# Mutating a minibinder against a Microscilla isomerase

The surface covered by this binder was formed mainly by two helical stretches of the target and a short piece of loop, where nonpolar side chains lay among charged ones. The target was a putative 5-carboxymethyl-2-hydroxymuconate delta-isomerase from Microscilla, possibly a single domain of it, and the binder was a helical miniprotein of 72 residues. All structures here were modeled, so every effect on binding should be read as a prediction and not a measurement.

Target sequence: MPHFVIECNQSIIERKKPEEVVQAVFDVANASGLFDVQNIKVRLNPYQYYLTANTQADFIHVFARIMEGRTTEMKSILAKKITACLVEMFPNVASVSVDVSDLEKATYCNKRMLS

Starting binder: NRNSPAYRQRLRQRRLYAQRELAEAQEQLAALEAAGDGDSADEIKMLRGFIRFWKSQLVEVREKEREARRNQ

Backbone model:
Amino acid sequence: MPHFVIECNQSIIERKKPEEVVQAVFDVANASGLFDVQNIKVRLNPYQYYLTANTQADFIHVFARIMEGRTTEMKSILAKKITACLVEMFPNVASVSVDVSDLEKATYCNKRMLS
Amino acid sequence: NRNSPAYRQRLRQRRLYAQRELAEAQEQLAALEAAGDGDSADEIKMLRGFIRFWKSQLVEVREKEREARRNQ
Repeated sequence: MPHFVIECNQSIIERKKPEEVVQAVFDVANASGLFDVQNIKVRLNPYQYYLTANTQADFIHVFARIMEGRTTEMKSILAKKITACLVEMFPNVASVSVDVSDLEKATYCNKRMLS
Repeated sequence: NRNSPAYRQRLRQRRLYAQRELAEAQEQLAALEAAGDGDSADEIKMLRGFIRFWKSQLVEVREKEREARRNQ
């Protein structure tokens, strides 16, 4: 059920294969021990049209949506570890950020829940 | 290319990164354990998970570094 959406500008994936970026985020999420590996979903969405700091400077942002019930401290550790991973891969990108938010059990649905 | 200077430099970079992450996680864990705060149990579990992960990564990257040296 956890979803990690990596957003970046197109030139990010011209410098590193998108598969490597996706795999790096997957590995950090898995290492956290918060999730069954079978449920981790990671994807990357590159943008050709964007502004960062009123220019076309590089950016990377991850929306991490995880099932509610974890502490703020656990979510903070996860966010920091994903951010550190991306900073190591892209040390010259100033705009790197991660947002960890809850999926509400009452409003989240997947295929398995329908049976 | 597993013989290239670029590959060996990437392996060194991976090792240094894994070493920094391991050291940070160990330091954070030690600080939480010393504080004795029961509210940190979940964070301790996560840090132990990351420590296991980075130790595994170091074993792997050091083996690849040894292989790269044998191929020089």

In the starting model, the binder's first helix placed Y17 and R20 against target E88, and E21 against target K81. From the second helix, D42, E43 and M46 met the region around target M74 and I77, while F50 and F53 lay near target A31. Each variant was built on the best design so far, called the incumbent, and compared with it. Mutations always refer to the binder.

## Variant 1: E43L

Binder E43, in the second helix, packed against target E73 and I77. With leucine in its place, the variant came out far ahead in the prediction and became the incumbent.

L43 still touched target E73, though no longer I77. Elsewhere, binder Y17 gained packing on target A84 and a hydrogen bond to the backbone of C85, and binder E24 formed a salt bridge with target K81. Binder R20 lost its salt bridge to target E88, and binder F50 lost contact with target V28. The original glutamate had placed one negative charge beside another, so relief of that repulsion was a likely source of the gain.

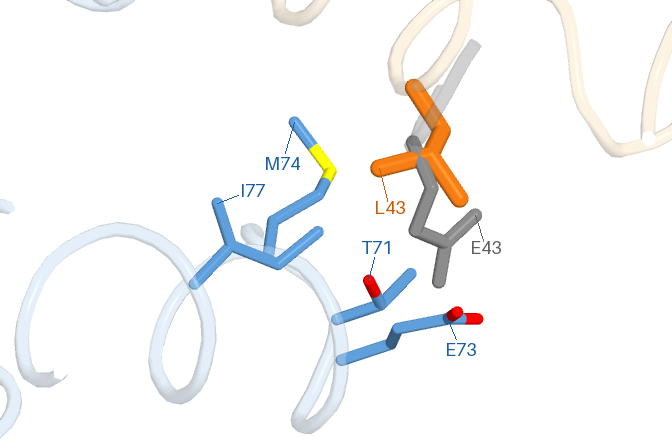
E43L is shown near target E73, M74 and I77, with the old side chain in gray, the new one in orange and target residues in blue. Throughout, dashed lines are the polar contacts of just the one model drawn; some don't hold up in repeat predictions, and the text doesn't count them.

## Variant 2: Y17R and F50S

Binder Y17 rested on target A84 and E88 and hydrogen-bonded to the backbone of C85, while binder F50 lay against target A31, S32 and K81. Changing them to arginine and serine put the variant far behind in the prediction.

The model could not place this binder with confidence, and the incumbent stayed. Each helix had given up an aromatic ring, which probably removed much of the packing surface, but the two effects could not be separated.

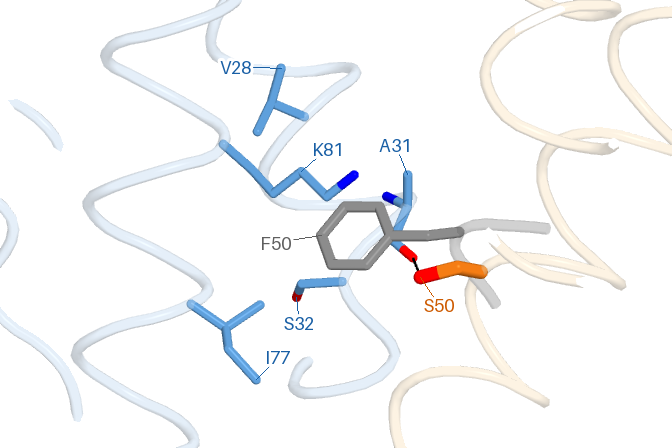
F50S is shown with target V28, A31, S32, I77 and K81.

## Variant 3: R10Q and F50H

This variant put glutamine at binder R10, a first-helix residue with no stable target contact, and histidine at F50, the ring against target A31, S32 and K81. In the prediction it fell far behind the incumbent.

Again no reliable bound arrangement emerged. F50H was the likelier cause, since histidine is smaller and more polar than phenylalanine and would suit a partly nonpolar patch less well. An indirect effect of R10Q could not be excluded.

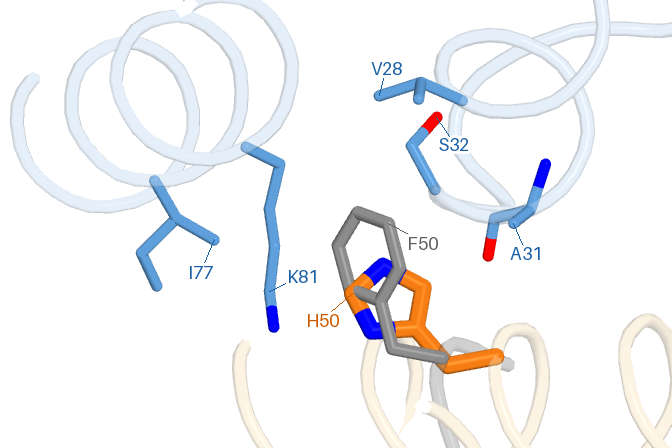
F50H is shown among target V28, A31, S32, I77 and K81.

## Variant 4: Y17K and F50V

Lysine replaced binder Y17, which lay along target A84, C85 and E88, and valine replaced F50, which touched target A31, S32 and K81. The pair came out far behind in the prediction and was dropped.

The binder shifted on the target. K17 found no lasting partner, and V50 reached only target S32. Binder F53 and W54 picked up target N30 and A31, respectively, but binder E21 and E24 lost their salt bridges to target K81, and binder L43 left target E73. Valine preserved the nonpolar character of position 50, so size and shape may have mattered too, although the loss of Y17 could also have driven the shift.

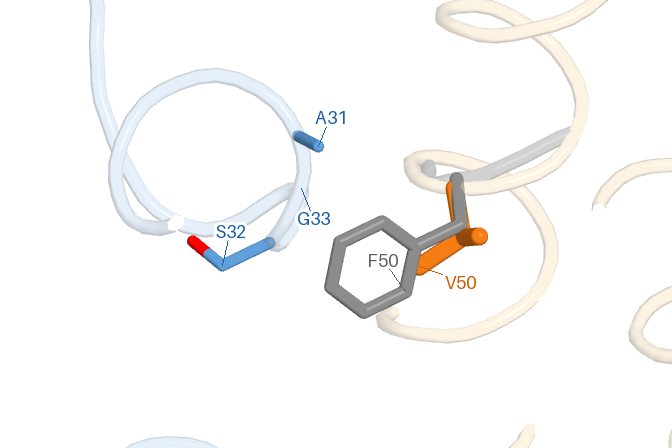
F50V is shown near target A31, S32 and G33, with the old binder laid onto the new pose.

## Variant 5: M46W and F50D

Binder M46 reached from the second helix into a cluster formed by target S32, L34, M74, I77 and L78. One turn along, F50 covered target A31, S32 and K81. Tryptophan and aspartate at these positions left the variant far behind in the prediction.

No dependable pose was found, and neither mutation was kept. The indole may have crowded the cluster, and the aspartate would have been costly to strip of water against a partly nonpolar surface. Either might have been enough.

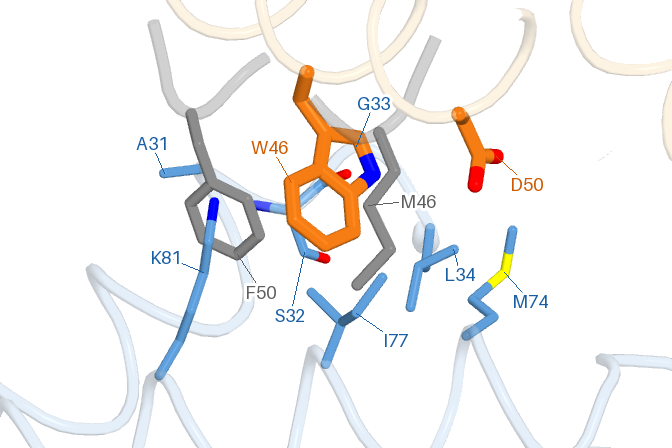
M46W and F50D are shown with target A31, S32, L34, M74, I77 and K81.

## Variant 6: Y17R and M46S

Here arginine took the place of binder Y17, beside target A84, C85 and E88, and serine took the place of M46, in the cluster around target L34 and L78. The prediction put this design far behind, leaving the incumbent unchanged.

Its position on the target was uncertain. Serine was presumably too short and polar to fill the space that methionine had occupied, but the simultaneous loss of the tyrosine prevented a firm attribution.

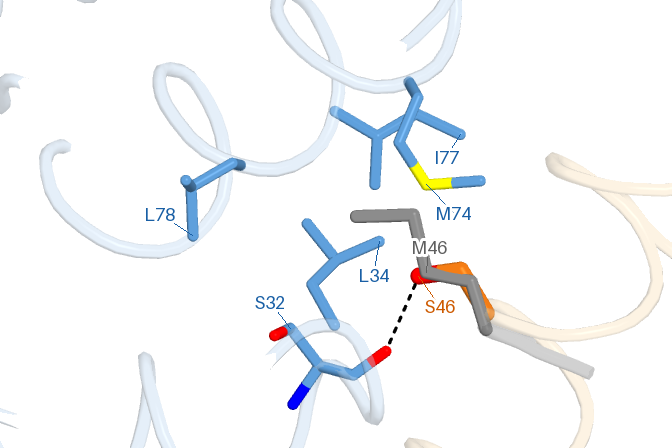
M46S is shown with target S32, L34, M74, I77 and L78.

## Variant 7: E24Q and M46R

Binder E24, which formed a salt bridge with target K81, became glutamine, and M46, which packed among target L34, M74, I77 and L78, became arginine. This combination also came out far behind in the prediction and was discarded.

The model settled on no convincing complex. Arginine is long and flexible like methionine, but it would have brought a charge into a hydrophobic site. Neutralizing E24 may have added to the penalty.

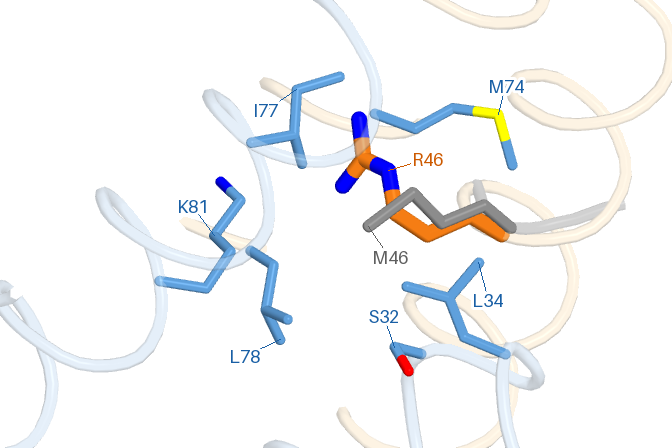
M46R is shown near target L34, M74, I77 and L78, with the variant laid onto the earlier design's pose.

## Variant 8: W54Y

Binder W54, one turn beyond F50, made no consistent contact with the target. Replacing it with tyrosine brought the variant out ahead in the prediction, and it became the incumbent, carrying E43L with it.

Y54 packed against target K81, and binder F50 now also touched target V28 and I77. Binder Y17 exchanged its hydrogen bond to the backbone of target C85 for packing on that residue. The smaller ring plausibly fitted better along the lysine's hydrocarbon chain and let the neighboring phenylalanine settle more fully.

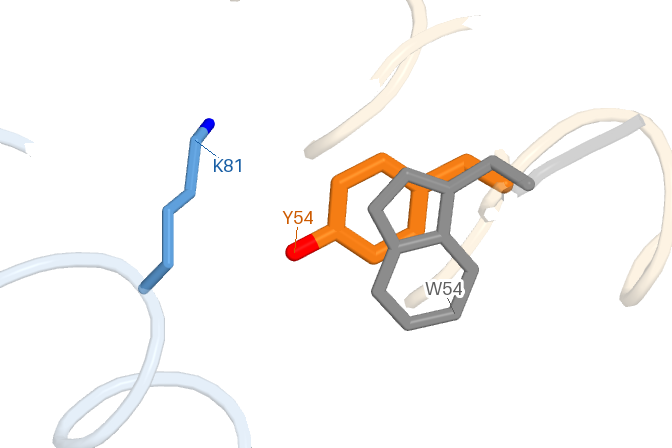
W54Y is shown beside target K81.

## Variant 9: D42P and G49N

In the second helix, binder D42 packed on target M74, and G49 only grazed target A31. With proline and asparagine at these positions, the variant came out about level in the prediction, so it was not adopted.

P42 kept the contact with target M74, N49 hydrogen-bonded to the backbone of target S32, and binder L43 gained packing on target M74 and I77. These additions brought no net benefit. A new hydrogen bond often merely replaces one to water, though opposing effects of the two mutations were also possible.

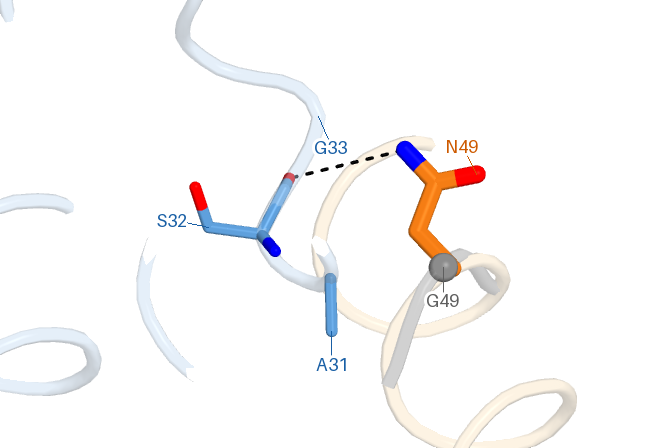
G49N is shown with target A31, S32 and G33.

## Variant 10: E21Q

Binder E21 formed a salt bridge from the first helix to target K81. Glutamine, similar in shape but uncharged, left the design roughly even with the incumbent in the prediction, and glutamate was retained.

Q21 hydrogen-bonded to target K81, with a further hydrogen bond involving backbone atoms. A neutral polar partner apparently served about as well as a charged one here.

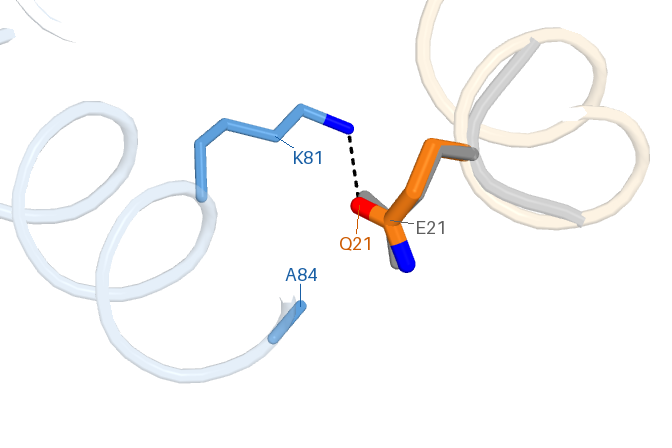
E21Q is shown with target K81 and A84.

## Variant 11: R14F and A25T

Both mutations lay in the first helix, where binder R14 formed a salt bridge with target E88 and A25 barely reached target K81. The variant with phenylalanine and threonine came out ahead in the prediction. It became the incumbent, adding both mutations to E43L and W54Y.

F14 packed on target E88, and T25 hydrogen-bonded to target K81. An exposed salt bridge often contributes little, so a ring lying against the glutamate may have been a fair exchange, while the threonine hydroxyl gave the lysine another partner. Neither mutation was tested alone, so the credit belonged to the pair.

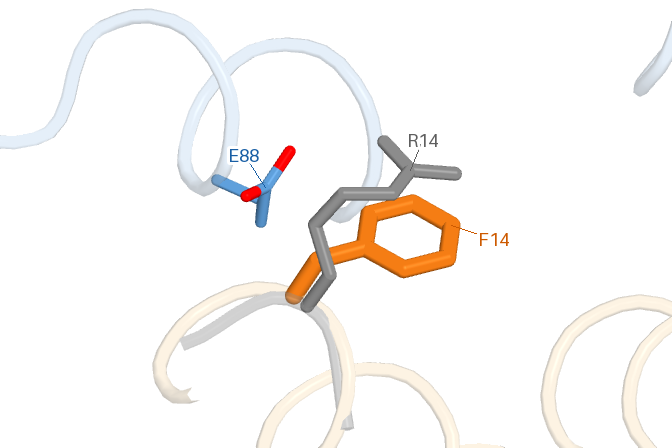
R14F is shown beside target E88.

## Variant 12: Y17E and T25L

Glutamate replaced binder Y17, which packed on target A84, C85 and E88, and leucine replaced T25, the hydrogen-bond partner of target K81. In the prediction the variant ended far behind, and the incumbent held.

E17 had no persistent target contact. L25 packed on target K81 but could not hydrogen-bond through its side chain, and a new hydrogen bond from binder Q28 to target E73 did not compensate. Removing the ring and placing a negative charge near target E88 probably both hurt, and the lost hydroxyl at position 25 may have contributed.

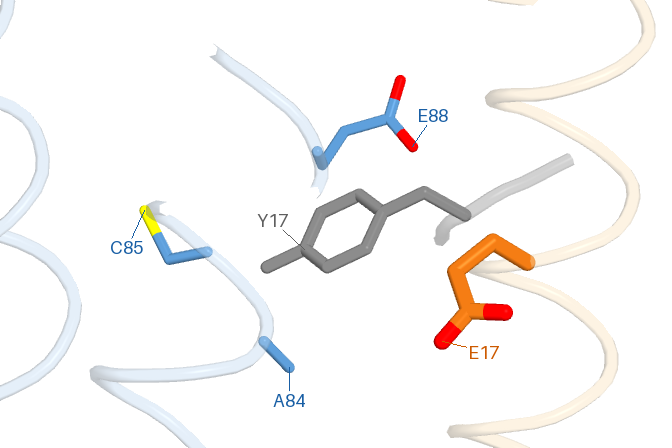
Y17E is shown with target A84, C85 and E88.

## Variant 13: Q28V

Binder Q28, in the first helix, only brushed target I77. A valine there came out neither ahead nor behind in the prediction and was not carried forward.

The valine made no regular contact with the target. It was probably too short to reach the isoleucine, so its hydrophobic surface went unused.

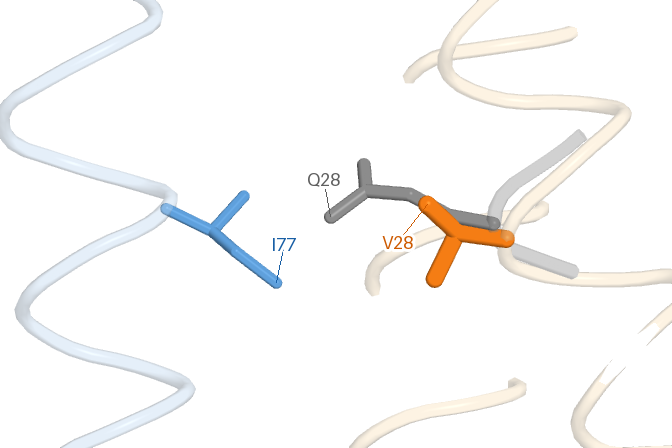
Q28V is shown near target I77.

## Variant 14: F14L and Y17L

Binder F14 lay on target E88, and Y17 spanned target A84, C85 and E88. Changing both to leucine put the variant behind in the prediction, so the aromatic residues stayed.

L14 still touched target E88, and L17 kept target A84 and E88 but lost C85. Leucine seemed to preserve part of the packing without matching the reach of the rings. The setback was milder than those with a charged residue at position 17, although each of those variants also carried a different second mutation.

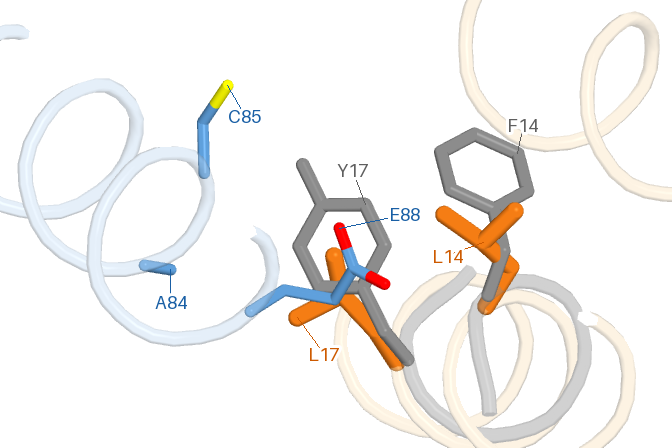
Y17L and F14L are shown with target A84, C85 and E88.

## Variant 15: M46L

Leucine was substituted for binder M46, which contacted target S32, L34, M74, I77 and L78. The prediction placed the two designs about level, and methionine remained.

L46 packed on target L34, M74 and I77 but no longer reached S32 or L78. A nonpolar side chain of similar volume appeared sufficient, even without every original contact.

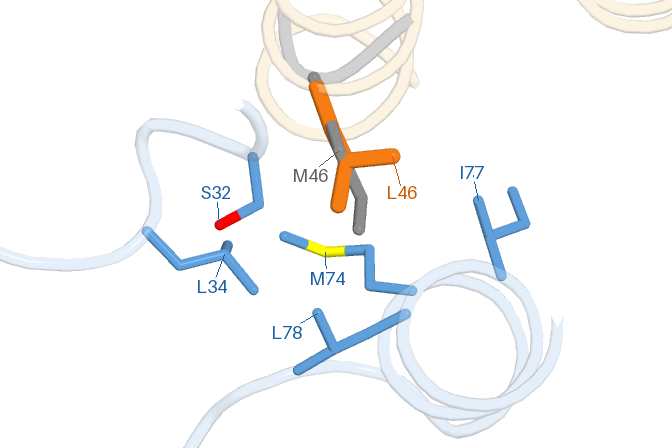
M46L is shown with target S32, L34, M74, I77 and L78.

## Variant 16: M46W

Tryptophan was introduced on its own at binder M46, in the same cluster of target S32, L34, M74, I77 and L78. This variant came out far behind in the prediction and was set aside.

W46 kept all of the methionine's partners and added target F35, while binder K45 and L47 gained packing on target L34 and I77, respectively. The contacts alone did not explain the outcome. Since leucine had been tolerated, a reasonable inference was that the large, rigid indole fitted only with strain.

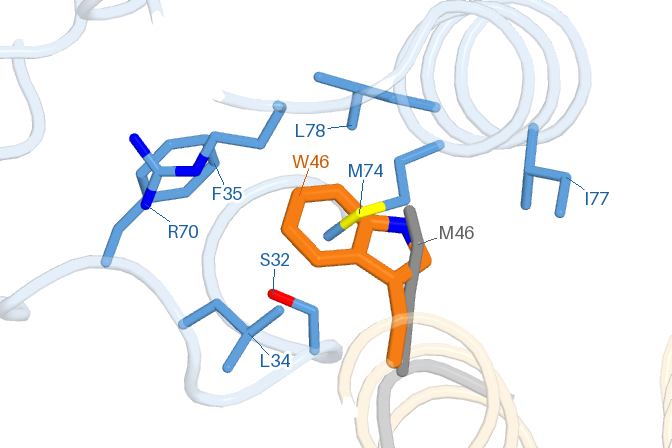
M46W is shown with target L34, F35, M74, I77 and L78.

## The final design

The best design was variant 11, which carried R14F, A25T, E43L and W54Y. It came out far ahead of the starting binder in the prediction, and its interface was modeled with confidence.

Final binder: NRNSPAYRQRLRQFRLYAQRELAETQEQLAALEAAGDGDSADLIKMLRGFIRFYKSQLVEVREKEREARRNQ

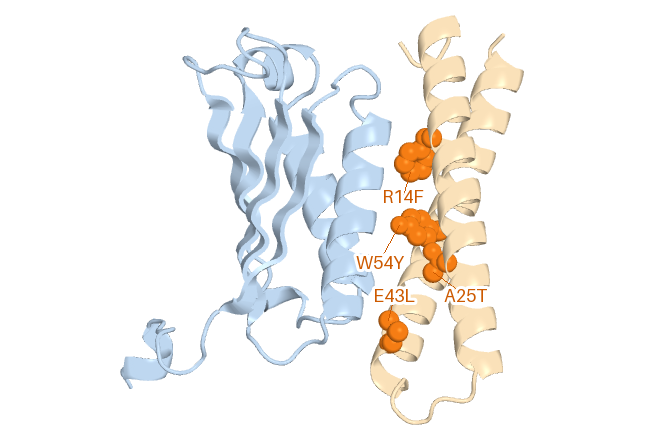
The whole final complex is shown with the target in pale blue, the binder in pale orange and the side chains that differ from the start as orange spheres.

## What this target wants from a binder

The predictions favored a medium-sized nonpolar side chain, methionine or leucine, at binder position 46, facing target L34, M74 and I77. They also favored phenylalanine at position 50, across target V28, A31, S32, I77 and K81, and tyrosine at position 17, against target A84, C85 and E88. The evidence for these two rings came entirely from paired mutations. Binder F53 covered target D27, V28 and A31 but was never varied.

Around this core, the predictions preferred leucine to glutamate at position 43, beside target E73, and tyrosine to tryptophan at position 54, beside target K81. That lysine accepted either glutamate or glutamine at position 21. F14, on target E88, and T25, on target K81, were favored as a pair.

The choices to avoid, as far as the models showed, were an acidic residue at position 43 and tryptophan at position 46. Variants with charged residues at position 17, or small, polar or charged ones at positions 46 and 50, also fell far behind. Extra contacts did not reliably improve predicted binding, which seemed to depend more on matching the size and polarity of each side chain to its site.